A leucine on a helix of the bacterial large ribosomal subunit protein uL22 lies at the heart of this site, surrounded by other hydrophobic residues and a rim of charged and polar ones. uL22 is the target, and the binder is a nanobody, numbered sequentially along its chain rather than by an antibody scheme. Every structure and outcome described here is a model's prediction, and none comes from an experiment.

Target sequence: MPTEAKAIARNVKVTPRKVRLVIDLVRGLEVKQALSILGNVNRSASKPVIKVIKSAVANAVNNFGMDEDTLYIDEIYANDGLKMKRYMPRAKGSASGLVKRSSNITVVVKMK

Starting nanobody: EVQLVESGGGLVQAGGSLRLSCVASGIDISNDRMAWYRQPPGNERDWVATILGEFTFYADSVKGRFTVSRDNAKNTLYLQMNSLEPEDTATYYCWDVDKNIWGQGTLVTVSS

A model of the two together, with the target as the first chain:
């Protein structure tokens, strides 16, 4: 019998540092409370985090019949996703690289 | 004994200011995720503000008017409330989110 549900968003175009700030704001909270707080946060990472939390909730409710009102965020974390290098055109004979970081975001919800 | 004690509430006219204090005893809050919530009469607790390391977060309804801060030497969390409106009338609670400890609350009444 499942007691938890999980969702992962891969290669989100926000750095892990920015994502972790938002994650730390809501870690361990009831899902209703977490979504309410994130709806009031104007940070680049808030929308992707909301989306992953909602996916975990949908998995919990739709796949396992869990009661949405009893769900809390048991685990939430971000790891490095794909890194992309970009080059800026420059004077003849030179090039410079940029590394764009992305994040893989994992959410686990449980019933209280 | 572990507790959080809020103070500084009272009756104030609309447009006025108050500074709430939350003094921690028996725990060290200096590295904790700390929050202010409020409960208007007859309603559920609503999130007001969170302090997490050097970062602060605010509900849209208080942004620009309220400032959360802490003084680690005094083990105290503060909420500076400016430009108060009657809708700010509530019991204000301090919460150590990481340790799951709530204060008993301090009543703020804003008159027209």
């Amino acid at each position: 019998m499942p007691t938890e549900a999980k969702a992962i968003a891969r290669n989100v175009k926000v750095t892990p540092r920015k994502v972790r700030l938002v994650i730390d704001l809501v870690r361990g909270l009831e899902v209703k409370q977490a979504l309410s707080i994130l709806g009031n946060v104007n940070r680049s990472a808030s929308k992707p985090v909301i989306k992953v939390i909602k996916s975990a909730v949908a998995n919990a409710v739709n796949n396992f019949g869990m009661d949405e009102d009893t769900l809390y965020i048991d685990e939430i974390y971000a790891n490095d996703g794909l890194k992309m290098k970009r080059y800026m055109p420059r004077a003849k004979g030179s090039a410079s690289g940029l590394v764009k970081r992305s994040s893989n975001i994992t959410v686990v919800v449980k019933m209280k | 004994e572990v507790q959080l004690v809020e103070s500084g509430g009272g009756l104030v006219q609309a447009g006025g200011s108050l500074r709430l204090s939350c003094v921690a005893s028996g725990i060290d809050i200096s590295n904790d995720r700390m929050a202010w919530y409020r409960q208007p009469p007859g309603n559920e607790r609503d999130w007001v503000a969170t302090i997490l390391g050097e970062f602060t977060f605010y509900a849209d309804s208080v942004k620009g008017r309220f400032t959360v801060s802490r003084d680690n030497a005094k083990n105290t969390l503060y909420l500076q409330m400016n430009s108060l409106e009657p809708e700010d009338t509530a019991t204000y609670y301090c919460w150590d989110v990481d340790k799951n400890i709530w204060g008993q609350g301090t009543l703020v009444t804003v008159s027209s």

That central leucine is the target's Leu25. The target's helices also supply Leu21, Asp24, Val26, Gln33, Ile37 and Asn40, and its loops supply Arg27, Leu29, Val41, Asn42 and Arg43. The nanobody meets them with its three binding loops, CDR1 to CDR3, and part of its framework. Each variant carries one mutation in the nanobody and is compared with the parent sequence, the best design up to that point.

The first variant has methionine in place of Phe55, a CDR2 residue that rests against the target's Leu21. For binding to the target, the mutation is predicted to be about neutral. Methionine still contacts Leu21, although the binder's nearby Phe57 no longer does. A flexible hydrophobic chain can apparently stand in for the ring here. The parent sequence keeps Phe55.

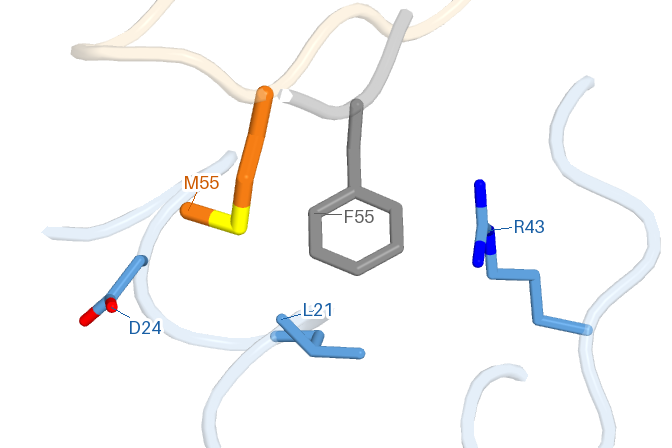
Methionine in place of Phe55 beside the target's Leu21, Asp24 and Arg43, with the old side chain gray, the new one orange and target residues blue. The close-ups each come from a single predicted structure, whose polar contacts are dashed; the text follows the consensus of the predictions, so the two can differ.

Also in CDR2, the next variant puts leucine in place of Phe57, whose ring lies against the target's Leu21, Leu25 and Arg43. The predicted verdict is greatly reduced binding. The model finds no reliable way to seat this variant on the target. Leucine is hydrophobic too, but probably lacks the broad, flat face needed to span the leucines and the arginine together. Phe57 stays.

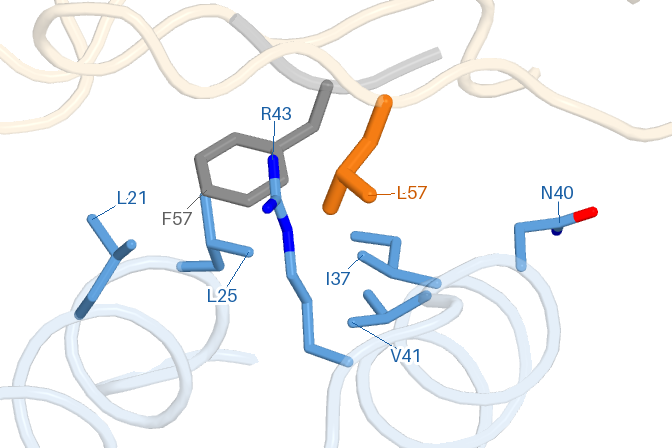
Leucine in place of Phe57, with target residues including Leu21, Leu25 and Arg43.

In CDR1, Arg33 hydrogen-bonds to the backbone of the target's Asp24, Leu25 and Arg27. What is modeled in this case is tyrosine in place of Arg33, and it appears to impair binding severely. No trustworthy complex emerges. Backbone carbonyls near the end of a helix often lack partners and welcome arginine's guanidinium group, a role that tyrosine's neutral ring and single hydroxyl probably cannot fill.

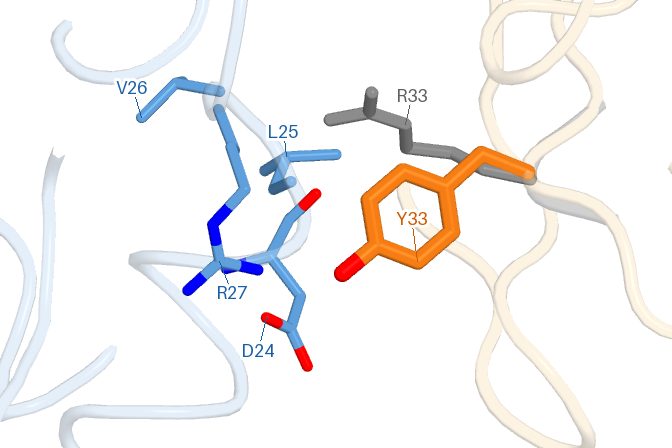
Tyrosine in place of Arg33, laid onto the parent's pose beside the target's Asp24, Leu25, Val26 and Arg27.

Thr50, in CDR2, sits against the target's Leu25. If the binder takes on lysine in place of Thr50, its engagement with the target is expected to be badly impaired. The variant cannot be placed with confidence. A long, charged side chain plausibly finds neither room nor a partner where compact threonine meets a hydrophobic surface, and the parent sequence retains Thr50.

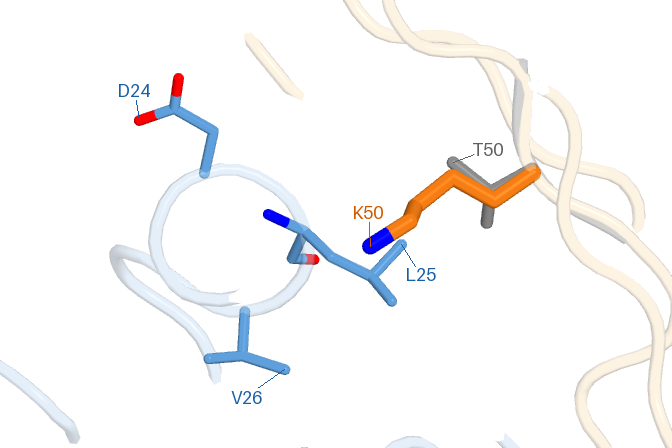
Lysine in place of Thr50, laid onto the parent's pose near the target's Asp24, Leu25 and Val26.

Another variant has asparagine in place of Arg33, the residue bonded to the target backbone at Asp24, Leu25 and Arg27. For binding to the target, this is computed to be highly detrimental. The binding geometry becomes uncertain. Asparagine can donate hydrogen bonds, but it is uncharged and probably too short to reach that backbone.

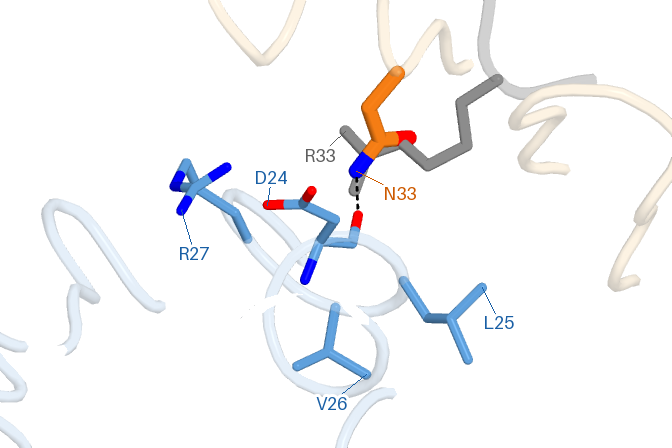
Asparagine in place of Arg33, with the target's Asp24, Leu25, Val26 and Arg27.

Next comes glutamate in place of Phe55, the ring that contacts the target's Leu21. The predicted verdict is improved binding. Glutamate keeps the contact with Leu21 and adds a salt bridge to the target's Arg43. Its two parts seem to suit this boundary, with a hydrocarbon stem for the leucine and a negative tip for the arginine. Glu55 joins the parent sequence.

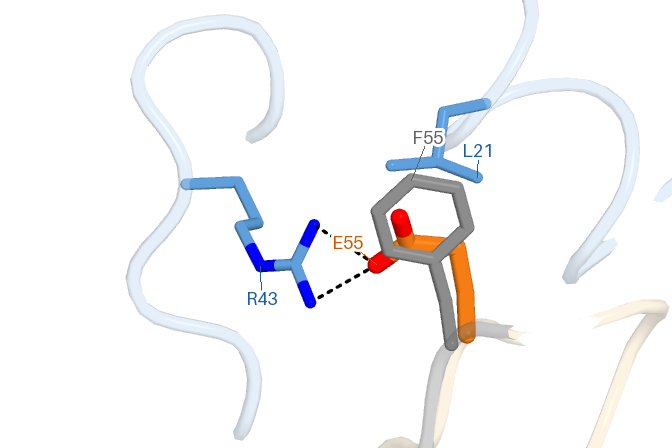
Glutamate in place of Phe55, with the target's Leu21 and Arg43.

Leu52, in CDR2, leans on the target's Asp24. The mutation modeled here is asparagine in place of Leu52, and it appears to leave binding essentially unaffected. Asparagine only grazes Asp24, which suggests that leucine's contact there contributes little. The parent sequence keeps leucine.

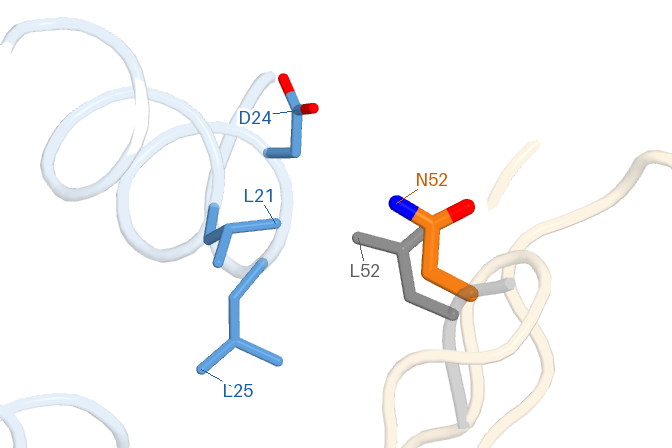
Asparagine in place of Leu52, with the target's Leu21, Asp24 and Leu25.

If the binder instead takes on arginine in place of Leu52, facing the same target Asp24, its modeled engagement will likely be severely impaired. The model settles on no dependable arrangement of the two proteins. Opposite charges attract, but a salt bridge also needs suitable geometry, and arginine may be too long for this space.

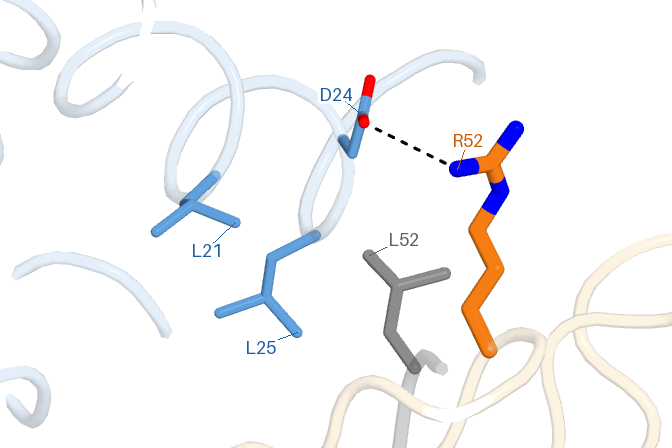
Arginine in place of Leu52, with the target's Leu21, Asp24 and Leu25.

Tryptophan in place of Leu52 brings a large aromatic group to the contact with the target's Asp24. For binding to the target, the mutation is predicted to be detrimental. Tryptophan still lies against Asp24, so the contacts do not explain the decline, though its double ring may be awkward to accommodate.

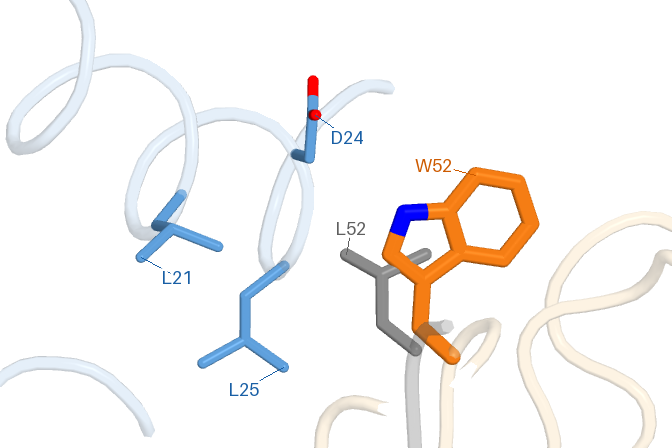
Tryptophan in place of Leu52, with the target's Leu21, Asp24 and Leu25.

Phenylalanine in place of Leu52 offers the target's Asp24 a single ring where the leucine rests. The computed verdict is roughly unchanged binding. The contact with Asp24 persists, and a ring of this size seems to fit without adding anything useful. Leu52 remains in the parent sequence.

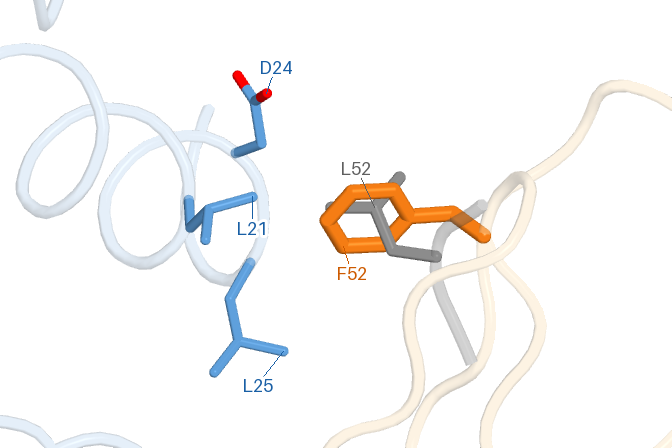
Phenylalanine in place of Leu52, with the target's Leu21, Asp24 and Leu25.

In the parent sequence carrying Glu55, Arg33 hydrogen-bonds to the target backbone at Asp24 and Arg27. Tyrosine in place of Arg33 is modeled on this background, and it appears to impair binding drastically. Again there is no credible docked structure, so the salt bridge from Glu55 does not seem to compensate for losing the arginine.

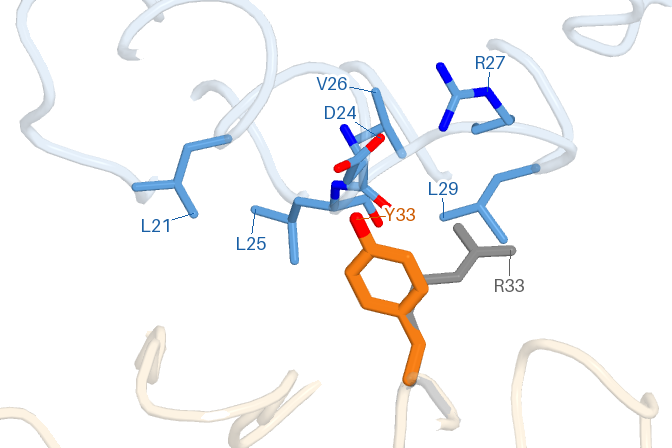
Tyrosine in place of Arg33, laid onto the Glu55 parent's pose near target residues including Asp24, Leu25 and Arg27.

Isoleucine in place of Leu52 rearranges the same atoms at the contact with the target's Asp24. If the binder takes on this mutation, its engagement with the target is predicted to be greatly enhanced. Isoleucine touches Asp24 just as leucine does, so the contacts leave the gain unexplained. Its branch close to the backbone may steady CDR2 or fit the space more snugly. Ile52 is carried forward alongside Glu55.

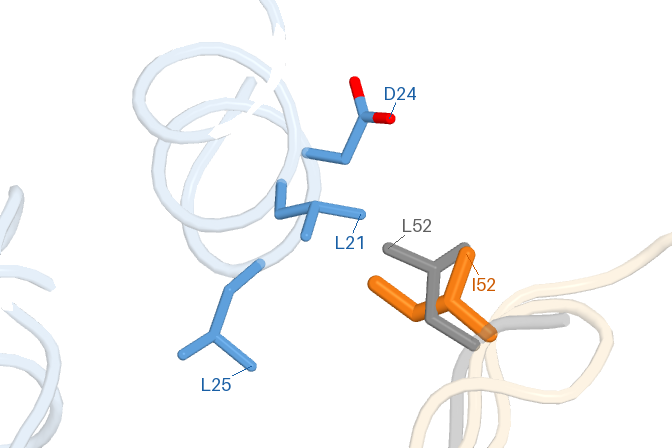
Isoleucine in place of Leu52, with the target's Leu21, Asp24 and Leu25.

The following variant has tryptophan in place of Arg33, which still bonds to the target backbone at Asp24 and Arg27. For binding to the target, this is expected to be strongly detrimental. The model cannot position the nanobody reliably. Tryptophan has one hydrogen-bond donor fixed in a bulky, neutral ring, probably a poor substitute for a guanidinium on a flexible chain.

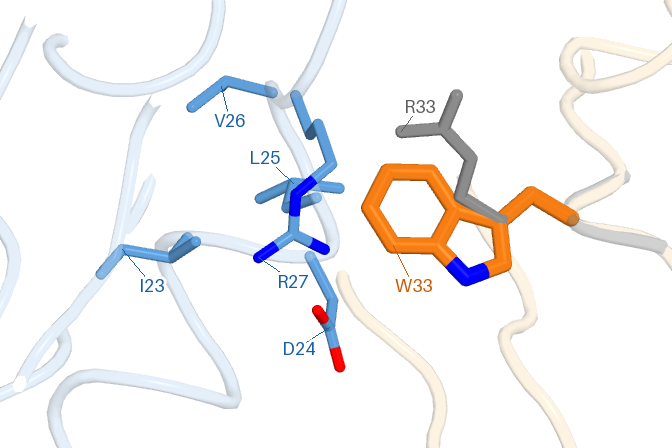
Tryptophan in place of Arg33, laid onto the parent's pose near target residues including Asp24, Leu25 and Arg27.

Ala59, at the end of CDR2, makes only glancing contact with the target's Asn40. The predicted verdict on glycine in place of Ala59 is essentially unchanged binding. Glycine is similarly distant from Asn40, and the methyl group it lacks was presumably doing little. The parent sequence keeps alanine.

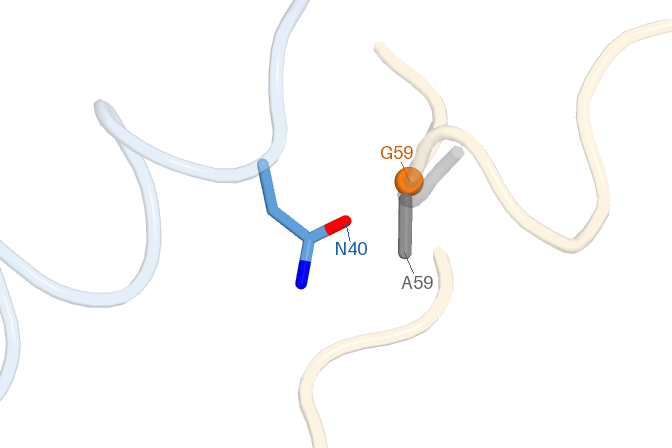
Glycine in place of Ala59, with the target's Asn40.

Lysine in place of Arg33 keeps a positive charge at the position that bonds to the backbone of the target's Asp24 and Arg27. In the model, this appears to impair binding severely. Yet lysine hydrogen-bonds to the same residues, so the contacts alone do not account for the loss. Arginine's flat, branched tip may hold several backbone oxygens at once with better geometry than lysine's single amino group.

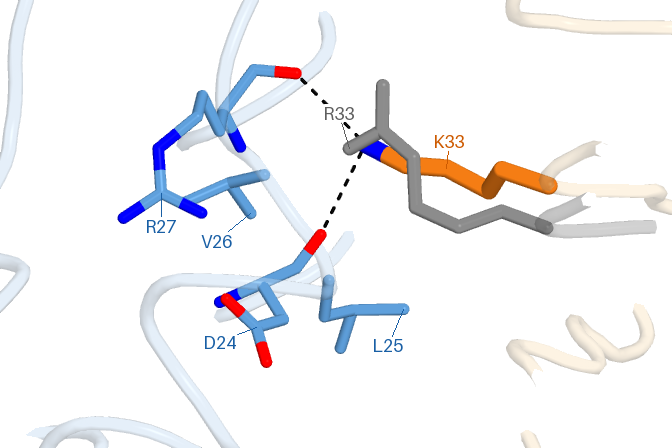
Lysine in place of Arg33, with the target's Asp24, Leu25, Val26 and Arg27.

Back where alanine just brushes the target's Asn40, a variant has aspartate in place of Ala59. With this mutation, the binder's predicted engagement with the target is impaired. Aspartate touches Asn40 and hydrogen-bonds to it, and the binder's Asp60 also comes into contact, while the binder's Trp47 loses its own contact with Asn40. That loss, or the cost of partly burying a charge beside Asp60, may outweigh the new bond. Ala59 stays.

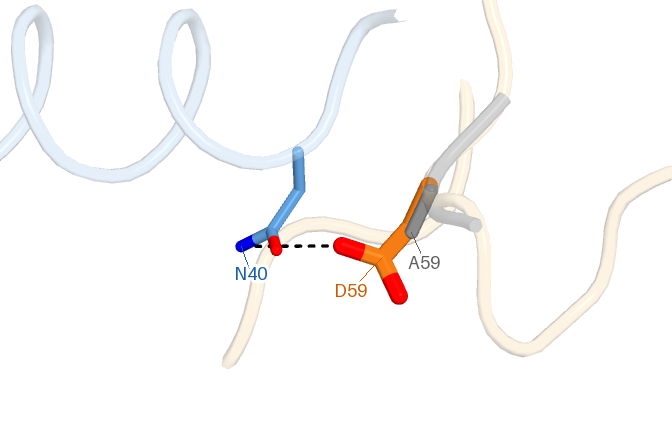
Aspartate in place of Ala59, with the target's Asn40.

Glutamine in place of Arg33 presents a neutral amide where arginine bonds to the target backbone at Asp24 and Arg27. For binding to the target, the mutation is computed to be very detrimental. It yields no convincing bound structure. Taken with asparagine and lysine, this suggests that neither hydrogen-bond donors nor positive charge suffice without arginine's reach and shape.

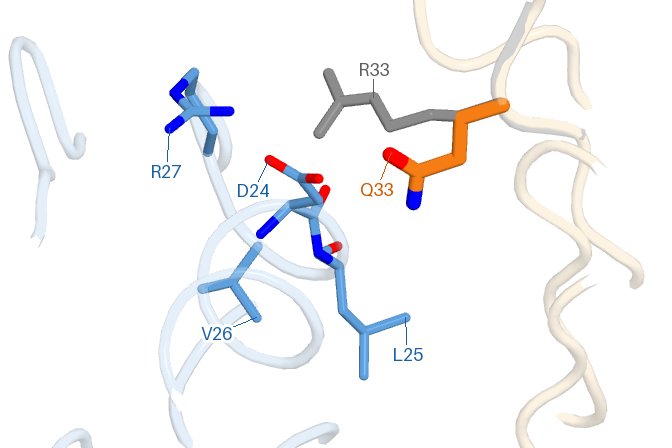
Glutamine in place of Arg33, laid onto the parent's pose beside the target's Asp24, Leu25, Val26 and Arg27.

Glu55 contacts the target's Leu21 and pairs with its Arg43. The predicted verdict on leucine in place of Glu55 is sharply reduced binding. The salt bridge disappears, and leucine hardly reaches Leu21. Phenylalanine and methionine also lack the bridge but do maintain the Leu21 contact, so leucine probably suffers from giving up both interactions. The parent sequence keeps Glu55.

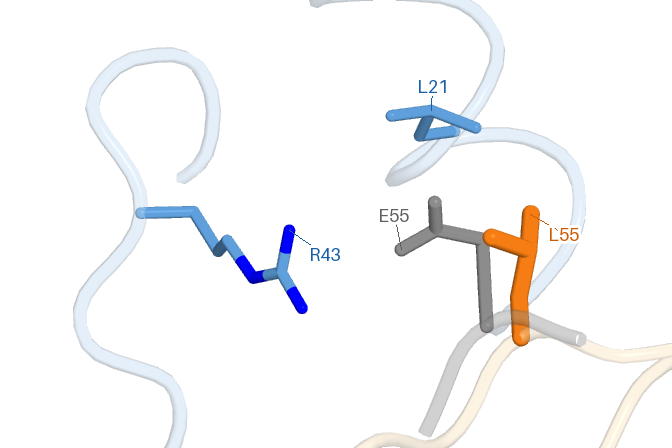
Leucine in place of Glu55, with the target's Leu21 and Arg43.

What is modeled next is asparagine in place of Ala59, which only skims the target's Asn40, and it appears to enhance binding. Asparagine settles against Asn40, and the binder's Trp47 keeps its contact there too. Being similar in size to aspartate but neutral, it plausibly fills the gap without the cost of a charge. Asn59 is carried forward.

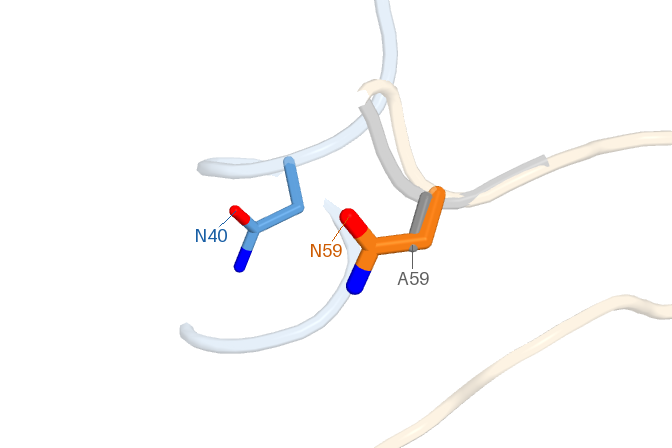
Asparagine in place of Ala59, with the target's Asn40.

This variant is the best design overall, with isoleucine in place of Leu52, glutamate in place of Phe55 and asparagine in place of Ala59. It is predicted to bind far better than the starting nanobody, and its interface is modeled with confidence. It also shows hydrogen bonds absent at the start, from the backbone of the binder's Thr56 to the target's Arg43 and between the backbones of the binder's Asp60 and the target's Asn40. Neither can be credited to a particular mutation.

Final nanobody: EVQLVESGGGLVQAGGSLRLSCVASGIDISNDRMAWYRQPPGNERDWVATIIGEETFYNDSVKGRFTVSRDNAKNTLYLQMNSLEPEDTATYYCWDVDKNIWGQGTLVTVSS

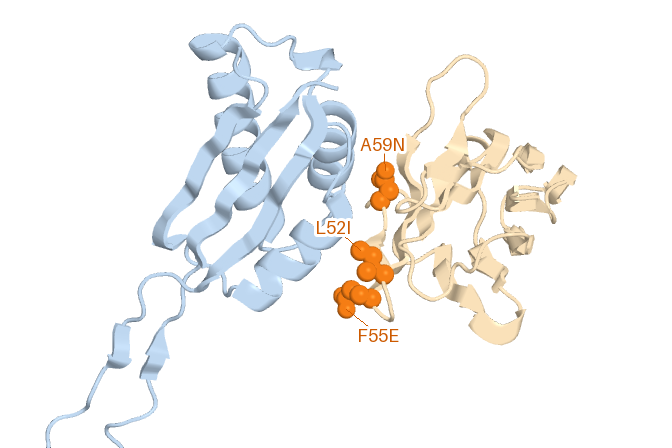
The final complex, with the target pale blue, the binder pale orange and the side chains that differ from the start shown as orange spheres.

The predictions favor a binder that keeps arginine at position 33, aimed at the target backbone of Asp24 and Arg27, and a broad ring at position 57, across the target's Leu21, Leu25 and Arg43. Compact threonine suits position 50, against the target's Leu25. The binder's Trp47 covers the target's Ile37, Asn40 and Val41, its Trp95 meets the target's Leu29 and Gln33, and its Tyr37 hydrogen-bonds to that same glutamine, although these three positions were never varied.

Around that core, the predictions favor isoleucine at binder position 52 beside the target's Asp24, glutamate at 55 to span the target's Leu21 and Arg43, and a neutral amide at 59 against the target's Asn40. They argue against replacing Arg33, even with lysine, and against leucine at 55 or 57, lysine at 50, arginine or tryptophan at 52, and aspartate at 59. In these models, the target rewards a charge only where the side chain carrying it also has the length and shape to fit.